# Reshaping a Three-Helix Minibinder Against a Staphylococcal Topology Modulation Protein

The target is the topology modulation protein from *Staphylococcus*; the sequence shown may be one domain of it. The binder is a 71-residue minibinder with three helices.

Target sequence: MYQRIVIVGTPGSGKSTLAERIGERLHIPVTHLDQFAWEDGELMAPHILEQRIVNLVKNEKWICDGTYSETLELRIKNADLLIWLTDSRWKCILRVLYRYVKSKFSPQIGHNPDIISLDFLIYIWNYNKKFEALINECYAPYRSNCQLWIR

Starting binder sequence: QLSGELSPEFPQNWDLRVGRASKEYDDRDTMVFAQAAYDIAKANPDLSNKEIDKRAIARVEEAKAEREANQ

The two are predicted to dock like this:
Amino acid sequence: MYQRIVIVGTPGSGKSTLAERIGERLHIPVTHLDQFAWEDGELMAPHILEQRIVNLVKNEKWICDGTYSETLELRIKNADLLIWLTDSRWKCILRVLYRYVKSKFSPQIGHNPDIISLDFLIYIWNYNKKFEALINECYAPYRSNCQLWIR
Amino acid sequence: QLSGELSPEFPQNWDLRVGRASKEYDDRDTMVFAQAAYDIAKANPDLSNKEIDKRAIARVEEAKAEREANQ
Repeated sequence: MYQRIVIVGTPGSGKSTLAERIGERLHIPVTHLDQFAWEDGELMAPHILEQRIVNLVKNEKWICDGTYSETLELRIKNADLLIWLTDSRWKCILRVLYRYVKSKFSPQIGHNPDIISLDFLIYIWNYNKKFEALINECYAPYRSNCQLWIR
Repeated sequence: QLSGELSPEFPQNWDLRVGRASKEYDDRDTMVFAQAAYDIAKANPDLSNKEIDKRAIARVEEAKAEREANQ
């Protein structure tokens, strides 16, 4: 009857491309949070963005791709389907780890902006674990109304 | 001054901020942005995320210009 879809994943996971494909095939409007959350080059205050999301999810049909944690429960609560893209998360982690290992065994000649620090690698890992836990927490209460697809 | 403490506010909206960069830059430069933002935030715990990201973008553009000049 209605199609209300949340798509989450790390940057570069292909969530925007998937959202556009689904929206085209099902004739459902697509909103990309990484564009929708910005106005005049500035990120909206959390309560303003929340109000915009409330208005979005009132529609009968919508697709919203984006991982923004502060509105995630609001979007899942009103959704029929949650698609969680995990493939590019692993690719991102492997790419970061590869660059870290490469930097450890390469001669250092001056400043290199491509160098990944161990501190940053640990930060990304902990952030991703925290985010995975958040997705599971946000989804659990709505299991009867919203299907979960892990891709 | 040596500072290593990351503000609790820095992780706010991280996915939106990196996501915006990933639409504008390839994977290499998106990672340059992300690392730069992290480094700037650690060195400057009182900076807003807006100012952090602005400086991180400037570092990405500098790195791009250096690569293009060396071609």

The site on the target combined three surfaces. One was an aromatic patch on a helix, formed by Phe120, Tyr123 and Tyr127. The second was a loop running from Leu33 to Leu43, with Trp38 exposed and Asp34 and Glu42 supplying negative charge. The third was the stretch from His111 to Asp119, which offered Asp114, Asp119 and the polar Ser117.

In the starting design, binder helix 1 lay across the aromatic patch and the Trp38 loop, helix 2 ran along the 111–119 stretch, and helix 3 reached Glu42 through Lys50. Every structure and binding effect described here was computed; none was measured in a laboratory. Each mutant was compared with the incumbent, the best design up to that point.

## Leu16→Phe/Arg20→Phe

The short version for Leu16→Phe/Arg20→Phe: likely much worse binding. The incumbent stayed. Both residues sit on helix 1. Leu16 had packed against Leu33, Ala37 and Tyr68 of the target, while Arg20 lay on Trp38 and hydrogen-bonded to the backbone of Gly41. The mutant had no reliable predicted placement, so its new contacts cannot be read. Phenylalanine cannot replace arginine's hydrogen bond, which may be part of the reason.

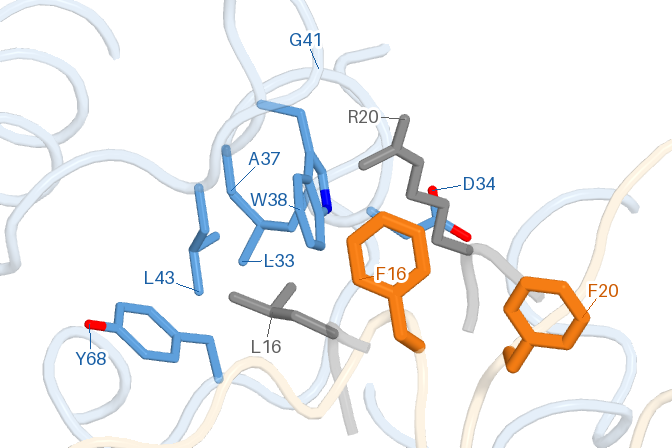
Leu16→Phe and Arg20→Phe near target residues Leu33, Trp38, Gly41 and Tyr68, with the old side chains gray, the new ones orange and the target's blue. These views use one predicted model apiece and draw its polar contacts as dashes; some don't hold up in repeat predictions, and the text doesn't count them.

## Arg28→Ala/Tyr38→Asp

Note on Arg28→Ala/Tyr38→Asp: predicted binding went down, by a wide margin. The incumbent was kept. On helix 2, Arg28 had formed a salt bridge with target Asp114, and Tyr38 had packed on Asp119, Phe120 and Tyr123 while hydrogen-bonding to the backbone of Asp119. The mutant could not be placed dependably. Charge is a plausible cause: alanine cannot pair with Asp114, and an acid at 38 would sit near another acid, Asp119.

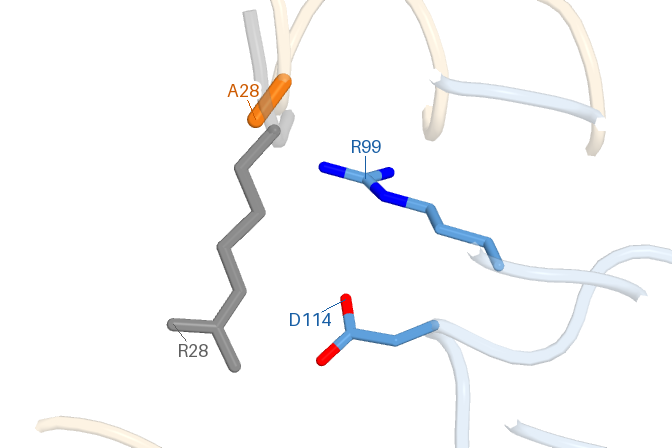
Arg28→Ala beside target residues Arg99 and Asp114.

## Trp14→Ser/Asp15→Thr

Quick pass on Trp14→Ser/Asp15→Thr: the pair was predicted to hurt binding badly, and the incumbent remained. Trp14, on helix 1, had covered Phe120, Tyr123 and Tyr127 of the target. Its neighbor Asp15 had packed on Thr67 and Tyr127 and hydrogen-bonded to Tyr127. No trustworthy pose emerged for the mutant. Serine is small and polar, so it probably left the aromatic patch poorly covered, though the two changes were not separated.

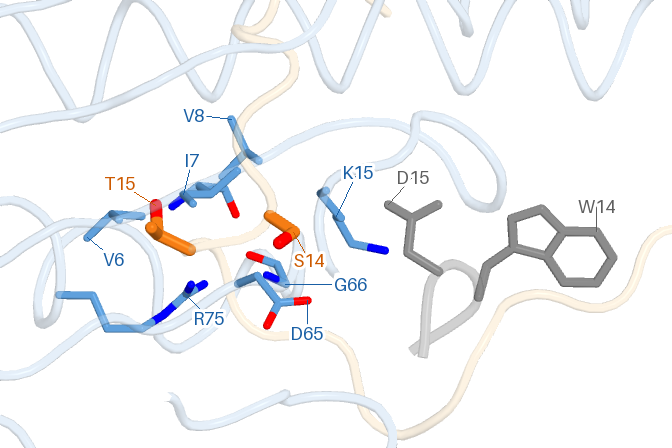
Trp14→Ser and Asp15→Thr, with target residues including Lys15, Asp65, Gly66 and Arg75.

## Arg20→Leu/Lys50→Thr

The Arg20→Leu/Lys50→Thr mutant was predicted to bind the target worse, and it was not carried forward. Leu20 still packed on Trp38 but lost the hydrogen bond to the backbone of Gly41. On helix 3, Thr50 still touched Glu42 but lost the salt bridge that Lys50 had made. Elsewhere, Arg17 no longer packed on Trp38, and Lys23 lost its hydrogen bond to Ser16. Removing two positive charges beside an acidic loop probably contributed.

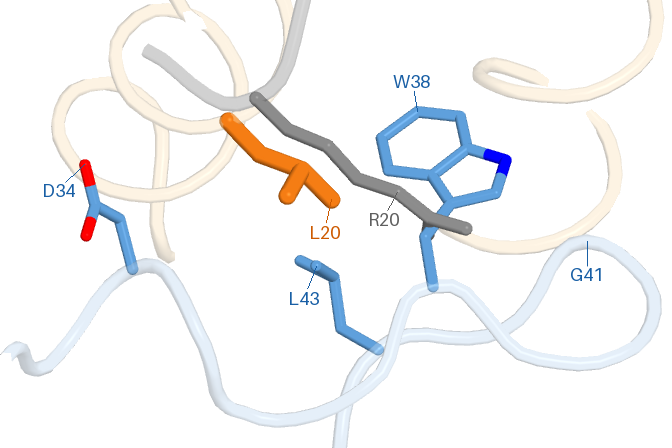
Arg20→Leu near target residues Asp34, Trp38, Gly41 and Leu43.

## Tyr38→Phe

Relative to the incumbent, Tyr38→Phe was predicted to make the interaction with the target stronger. This mutant became the new incumbent. Phe38 kept the packing on Asp119, Phe120 and Tyr123 but gave up the hydrogen bond to the backbone of Asp119. Because this was a lone change, the predicted gain belongs to it. A likely reason is that a wholly nonpolar ring suited the aromatic surroundings better than one carrying a hydroxyl.

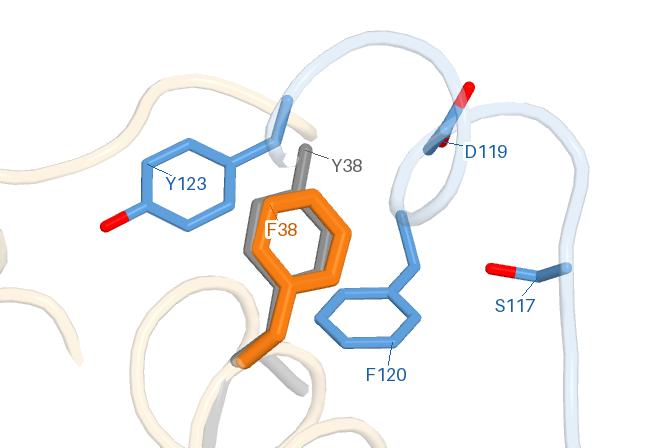
Tyr38→Phe near target residues Ser117, Asp119, Phe120 and Tyr123.

## Trp14→Phe/Thr30→Glu

The short version for Trp14→Phe/Thr30→Glu: likely much worse binding. The incumbent held its place. Trp14 had spanned Phe120, Tyr123, Ile124 and Tyr127; Phe14 reached only Tyr123. Thr30, on helix 2, had no steady target contact, whereas Glu30 hydrogen-bonded to the backbone of Gly12. The whole pose shifted, and Asp15 lost its contacts with Tyr127. Phenylalanine is aromatic but smaller than tryptophan, which may explain the narrower coverage.

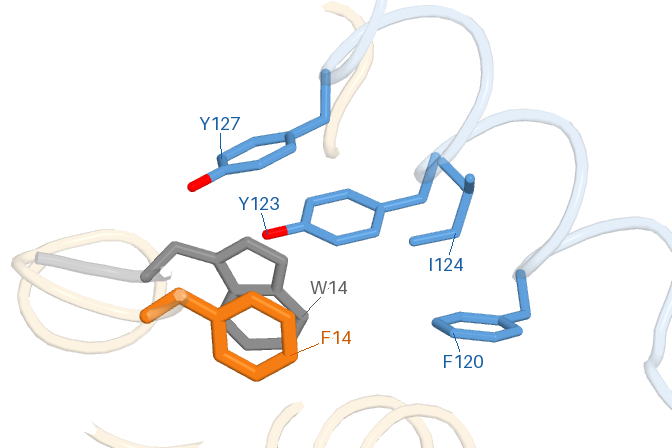
Trp14→Phe near target residues Phe120, Tyr123, Ile124 and Tyr127.

## Pro11→Val/Arg17→Leu

Note on Pro11→Val/Arg17→Leu: predicted binding went up, and this mutant took over as the incumbent. Both positions are on helix 1. Pro11 had made only slight contact with Tyr123 and Tyr127, while Val11 packed on Tyr127. Leu17 kept the packing on Trp38 that Arg17 had made. Gln12 gained packing on Glu70, but Phe10 lost Tyr123, Asn13 lost a hydrogen bond to Tyr68, and Arg20 lost its bond to the backbone of Gly41. Nonpolar side chains facing aromatic rings may account for the gain, but the share of each change is unknown.

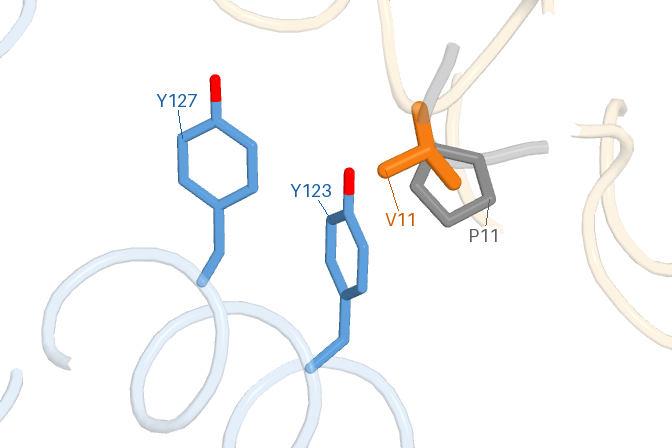
Pro11→Val beside target residues Tyr123 and Tyr127.

## Arg20→Tyr/Gln35→Val

Quick pass on Arg20→Tyr/Gln35→Val: the pair was predicted to hurt binding, and the incumbent stayed. Tyr20 still packed on Trp38. At position 35, on helix 2, glutamine had packed on Ile116 and Phe120 and hydrogen-bonded to both the backbone and the side chain of Ser117. Val35 kept only Phe120. Met31 gained Val96 and Arg99, but Lys23 lost Asp34 and Ala34 lost Phe120. Valine cannot form side-chain hydrogen bonds, a probable handicap beside Ser117.

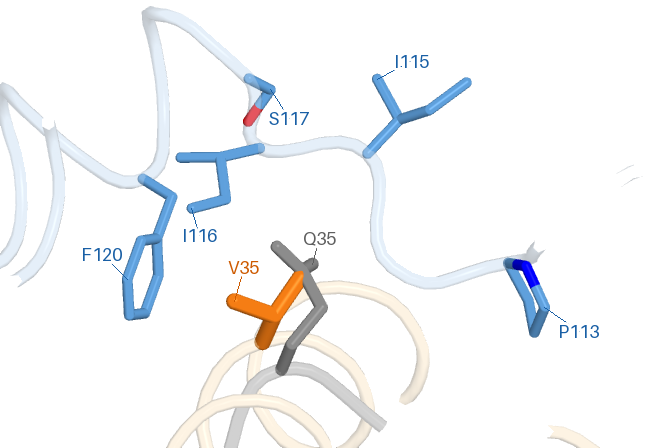
Gln35→Val near target residues Ile115, Ile116, Ser117 and Phe120.

## Asp15→Gln/Gln35→Leu

The Asp15→Gln/Gln35→Leu mutant was predicted to bind the target much worse, so it was set aside. Asp15 had hydrogen-bonded to Thr67 and packed on Thr67 and Tyr127; Gln35 had held Ser117, Ile116 and Phe120. The model settled on no dependable arrangement. Leucine, like valine, cannot hydrogen-bond to Ser117 through its side chain, which may have mattered, but the loss of Asp15's negative charge cannot be ruled out.

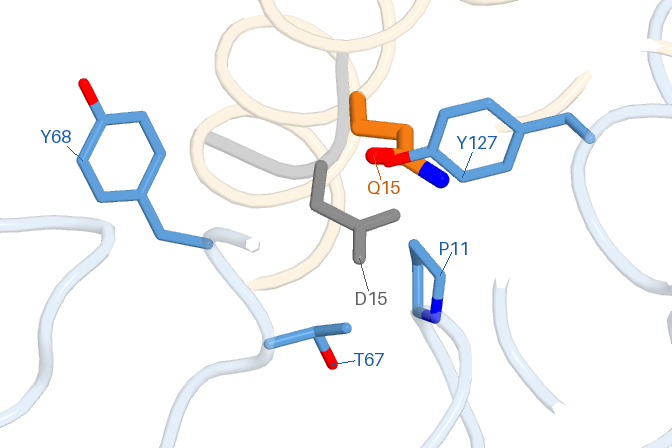
Asp15→Gln near target residues Pro11, Thr67, Tyr68 and Tyr127.

## Gln35→Glu

Relative to the incumbent, Gln35→Glu was predicted to make the interaction with the target neither stronger nor weaker. The incumbent was retained. Glu35 still packed on Ile116 and Phe120 and still hydrogen-bonded to the backbone of Ser117, losing only the bond to that residue's side chain. Glutamate is close to glutamine in size and remains polar, which probably explains why so little changed.

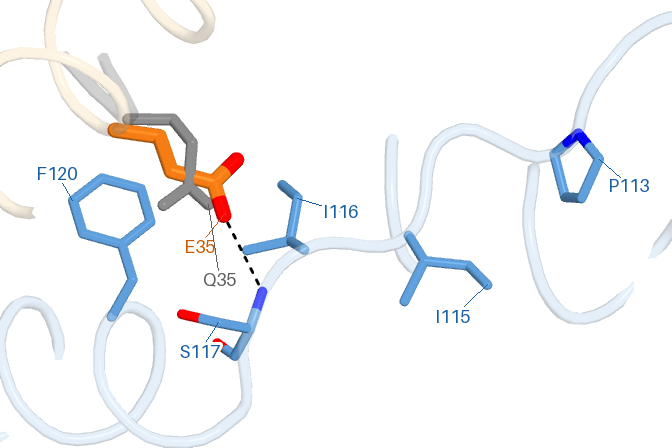
Gln35→Glu near target residues Ile115, Ile116, Ser117 and Phe120.

## Phe38→Lys/Lys42→Arg

The short version for Phe38→Lys/Lys42→Arg: likely much worse binding. The incumbent was unchanged. Phe38 had packed on Asp119, Phe120 and Tyr123, and Lys42, one turn further along helix 2, had formed a salt bridge with Asp119. The mutant's placement was too uncertain to interpret. Arginine keeps the positive charge at 42, so the charged lysine replacing an aromatic ring at 38 is the likelier problem, though this pair does not prove it.

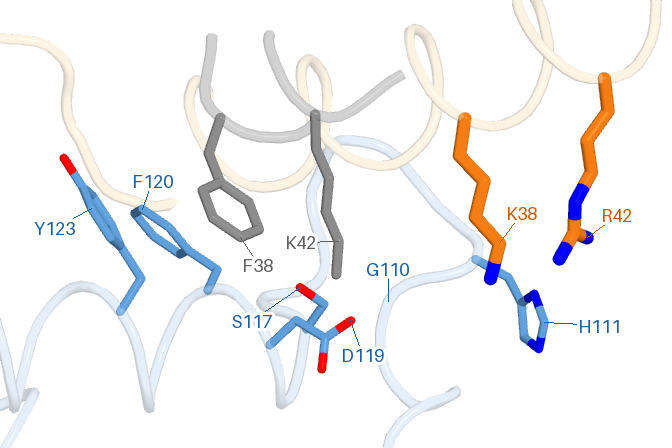
Phe38→Lys and Lys42→Arg near target residues Ser117, Asp119, Phe120 and Tyr123.

## Asp53→Met

Note on Asp53→Met: predicted binding stayed put, and so did the incumbent. Asp53, on helix 3, had packed on Trp38, and Met53 did the same. Met31 gained contacts with Val96 and Arg99, without any predicted benefit overall. The position seemed tolerant, perhaps because either side chain could rest against Trp38.

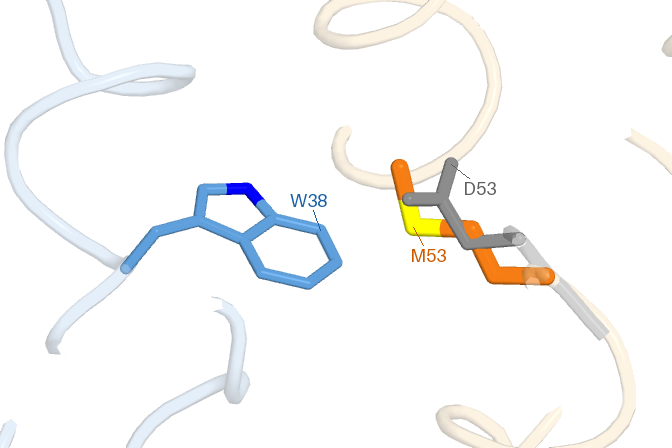
Asp53→Met beside target residue Trp38.

## Leu6→Met/Asn13→Met

Quick pass on Leu6→Met/Asn13→Met: the pair was predicted to help binding, and it became the incumbent. Met6, in the loop before helix 1, packed on Tyr123 just as Leu6 had. Asn13 had touched only Leu43, whereas Met13 packed on Leu43, Leu49 and Tyr68. Leu16 and Met31 also exchanged some contacts. The longer, nonpolar side chain at 13 probably suited this greasy pocket, but the contribution of position 6 was not isolated.

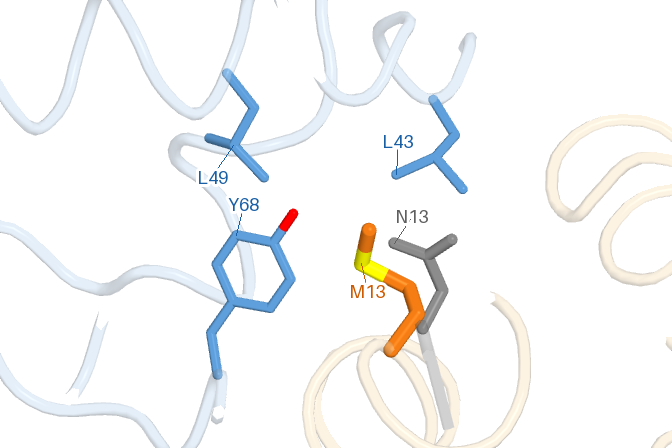
Asn13→Met near target residues Leu43, Leu49 and Tyr68.

## Gln12→Val/Phe38→Val

The Gln12→Val/Phe38→Val mutant was predicted to bind the target much worse, and the incumbent survived. Gln12 had packed on and hydrogen-bonded to Glu70, while Phe38 had covered Asp119, Phe120 and Tyr123. No believable pose was found. Valine is nonpolar but has no ring and less bulk than phenylalanine, so it probably filled the space at 38 poorly; losing the bond to Glu70 may also have counted.

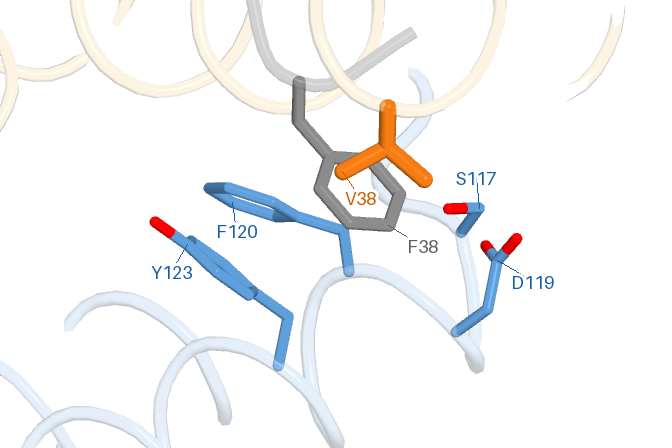
Phe38→Val near target residues Ser117, Asp119, Phe120 and Tyr123.

## Val11→Phe/Leu17→Val

Relative to the incumbent, Val11→Phe/Leu17→Val was predicted to make the interaction with the target much weaker. It was not adopted. Phe11 packed on Tyr127 and added Lys130, and Val17 stayed on Trp38. Around them, Asp15 lost its packing on Tyr127, and Leu16 gave up Asp34 and Trp38 for Ala37. These modest shifts do not fully explain so large a predicted drop.

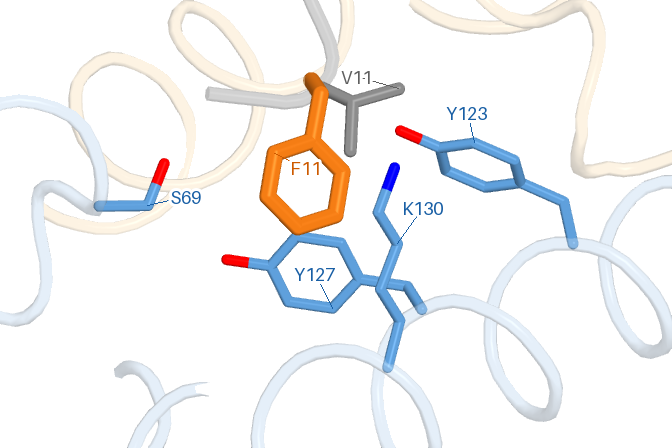
Val11→Phe near target residues Ser69, Tyr123, Tyr127 and Lys130.

## Leu17→Arg/Phe38→Tyr

The short version for Leu17→Arg/Phe38→Tyr: likely much worse binding. The incumbent stood. This mutant restored the starting residues at both positions. Arg17 made only marginal contact with Trp38 and Leu43. Tyr38 kept its packing and gained a hydrogen bond to Asp119, yet that did not rescue the prediction. Leu16 lost Trp38, and Met31 lost Arg95 and Val96. Added polarity at two largely nonpolar contacts is a reasonable explanation.

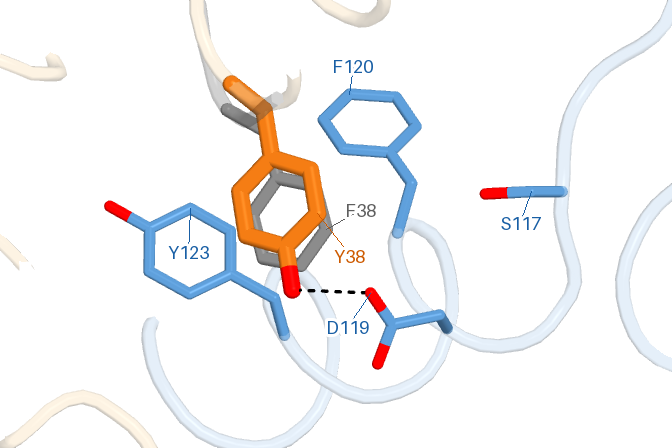
Phe38→Tyr near target residues Ser117, Asp119, Phe120 and Tyr123.

## Lys23→Tyr/Gln35→Leu

Note on Lys23→Tyr/Gln35→Leu: predicted binding went down sharply, and the incumbent was kept. Lys23, near the end of helix 1, had hydrogen-bonded to Ser16 and formed a salt bridge with Asp34. Gln35 had bonded to Ser117. The mutant yielded no secure pose. Tyrosine has no positive charge to offer Asp34, and leucine no polar group for Ser117; either loss could have contributed.

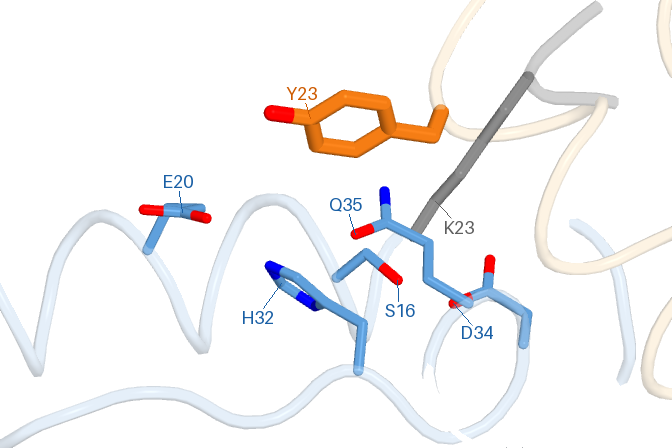
Lys23→Tyr near target residues Ser16, His32, Asp34 and Gln35.

## Gln35→Phe/Lys50→Arg

Quick pass on Gln35→Phe/Lys50→Arg: the pair was predicted to hurt binding severely, and the incumbent remained. Arg50 preserved both the packing and the salt bridge with Glu42. Phe35 kept Phe120 but lost Ile116 and both hydrogen bonds to Ser117. Arg28 also lost its salt bridge with Asp114, and Met31 lost Arg95 and Ile116. The bulky, nonpolar ring at 35 is the likelier cause, although the changes were made together.

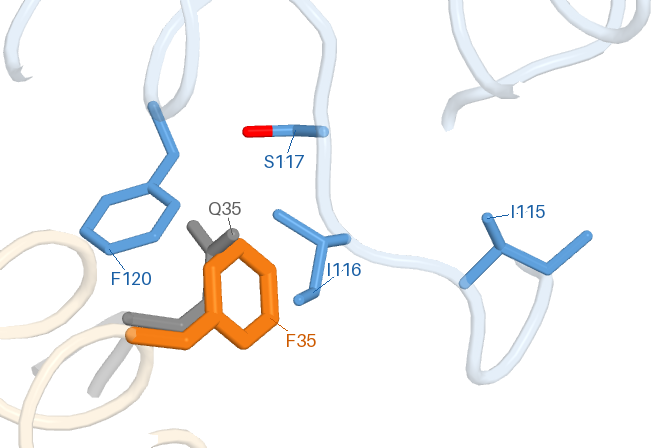
Gln35→Phe near target residues Ile115, Ile116, Ser117 and Phe120.

## The Final Design

The overall best was the Leu6→Met/Asn13→Met mutant, which also carried Tyr38→Phe and Pro11→Val/Arg17→Leu. It was predicted to bind far better than the starting design, with a confidently modelled interface.

Final binder sequence: QLSGEMSPEFVQMWDLLVGRASKEYDDRDTMVFAQAAFDIAKANPDLSNKEIDKRAIARVEEAKAEREANQ

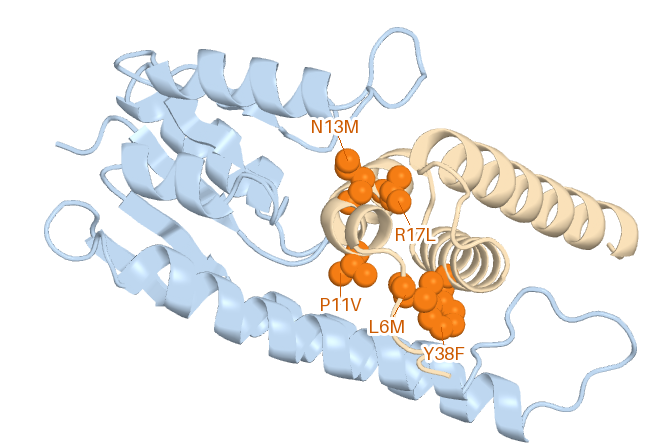
The whole final complex, with the target pale blue, the binder pale orange and the side chains that differ from the start shown as orange spheres.

## What This Target Wants from a Binder

The predictions favored a large aromatic anchor at binder position 14, where tryptophan spanned Phe120, Tyr123, Ile124 and Tyr127. They also favored phenylalanine at 38; tyrosine was predicted to be weaker there, and aspartate, lysine and valine all appeared in failed pairs.

Around Trp38, Leu43 and Tyr127, the predictions favored nonpolar side chains: leucine at 17, methionine at 13 and valine at 11. These came from paired changes, so their separate values remain uncertain.

Position 35 called for a polar side chain able to reach Ser117. Glutamine and glutamate were predicted to be about equal, while every pair that put valine, leucine or phenylalanine there fared worse.

Positive charge appeared useful opposite the target's acids: Arg28 by Asp114, Lys42 by Asp119, Lys23 by Asp34 and Lys50 by Glu42. Arg20 is also best left alone, since all three replacements came in pairs predicted to be worse. None of these was tested by itself. Asp53, by contrast, looked free to vary, at least to methionine.

What to avoid, on these predictions, is charge or lost bulk against the aromatic patch, and greasy side chains facing Ser117.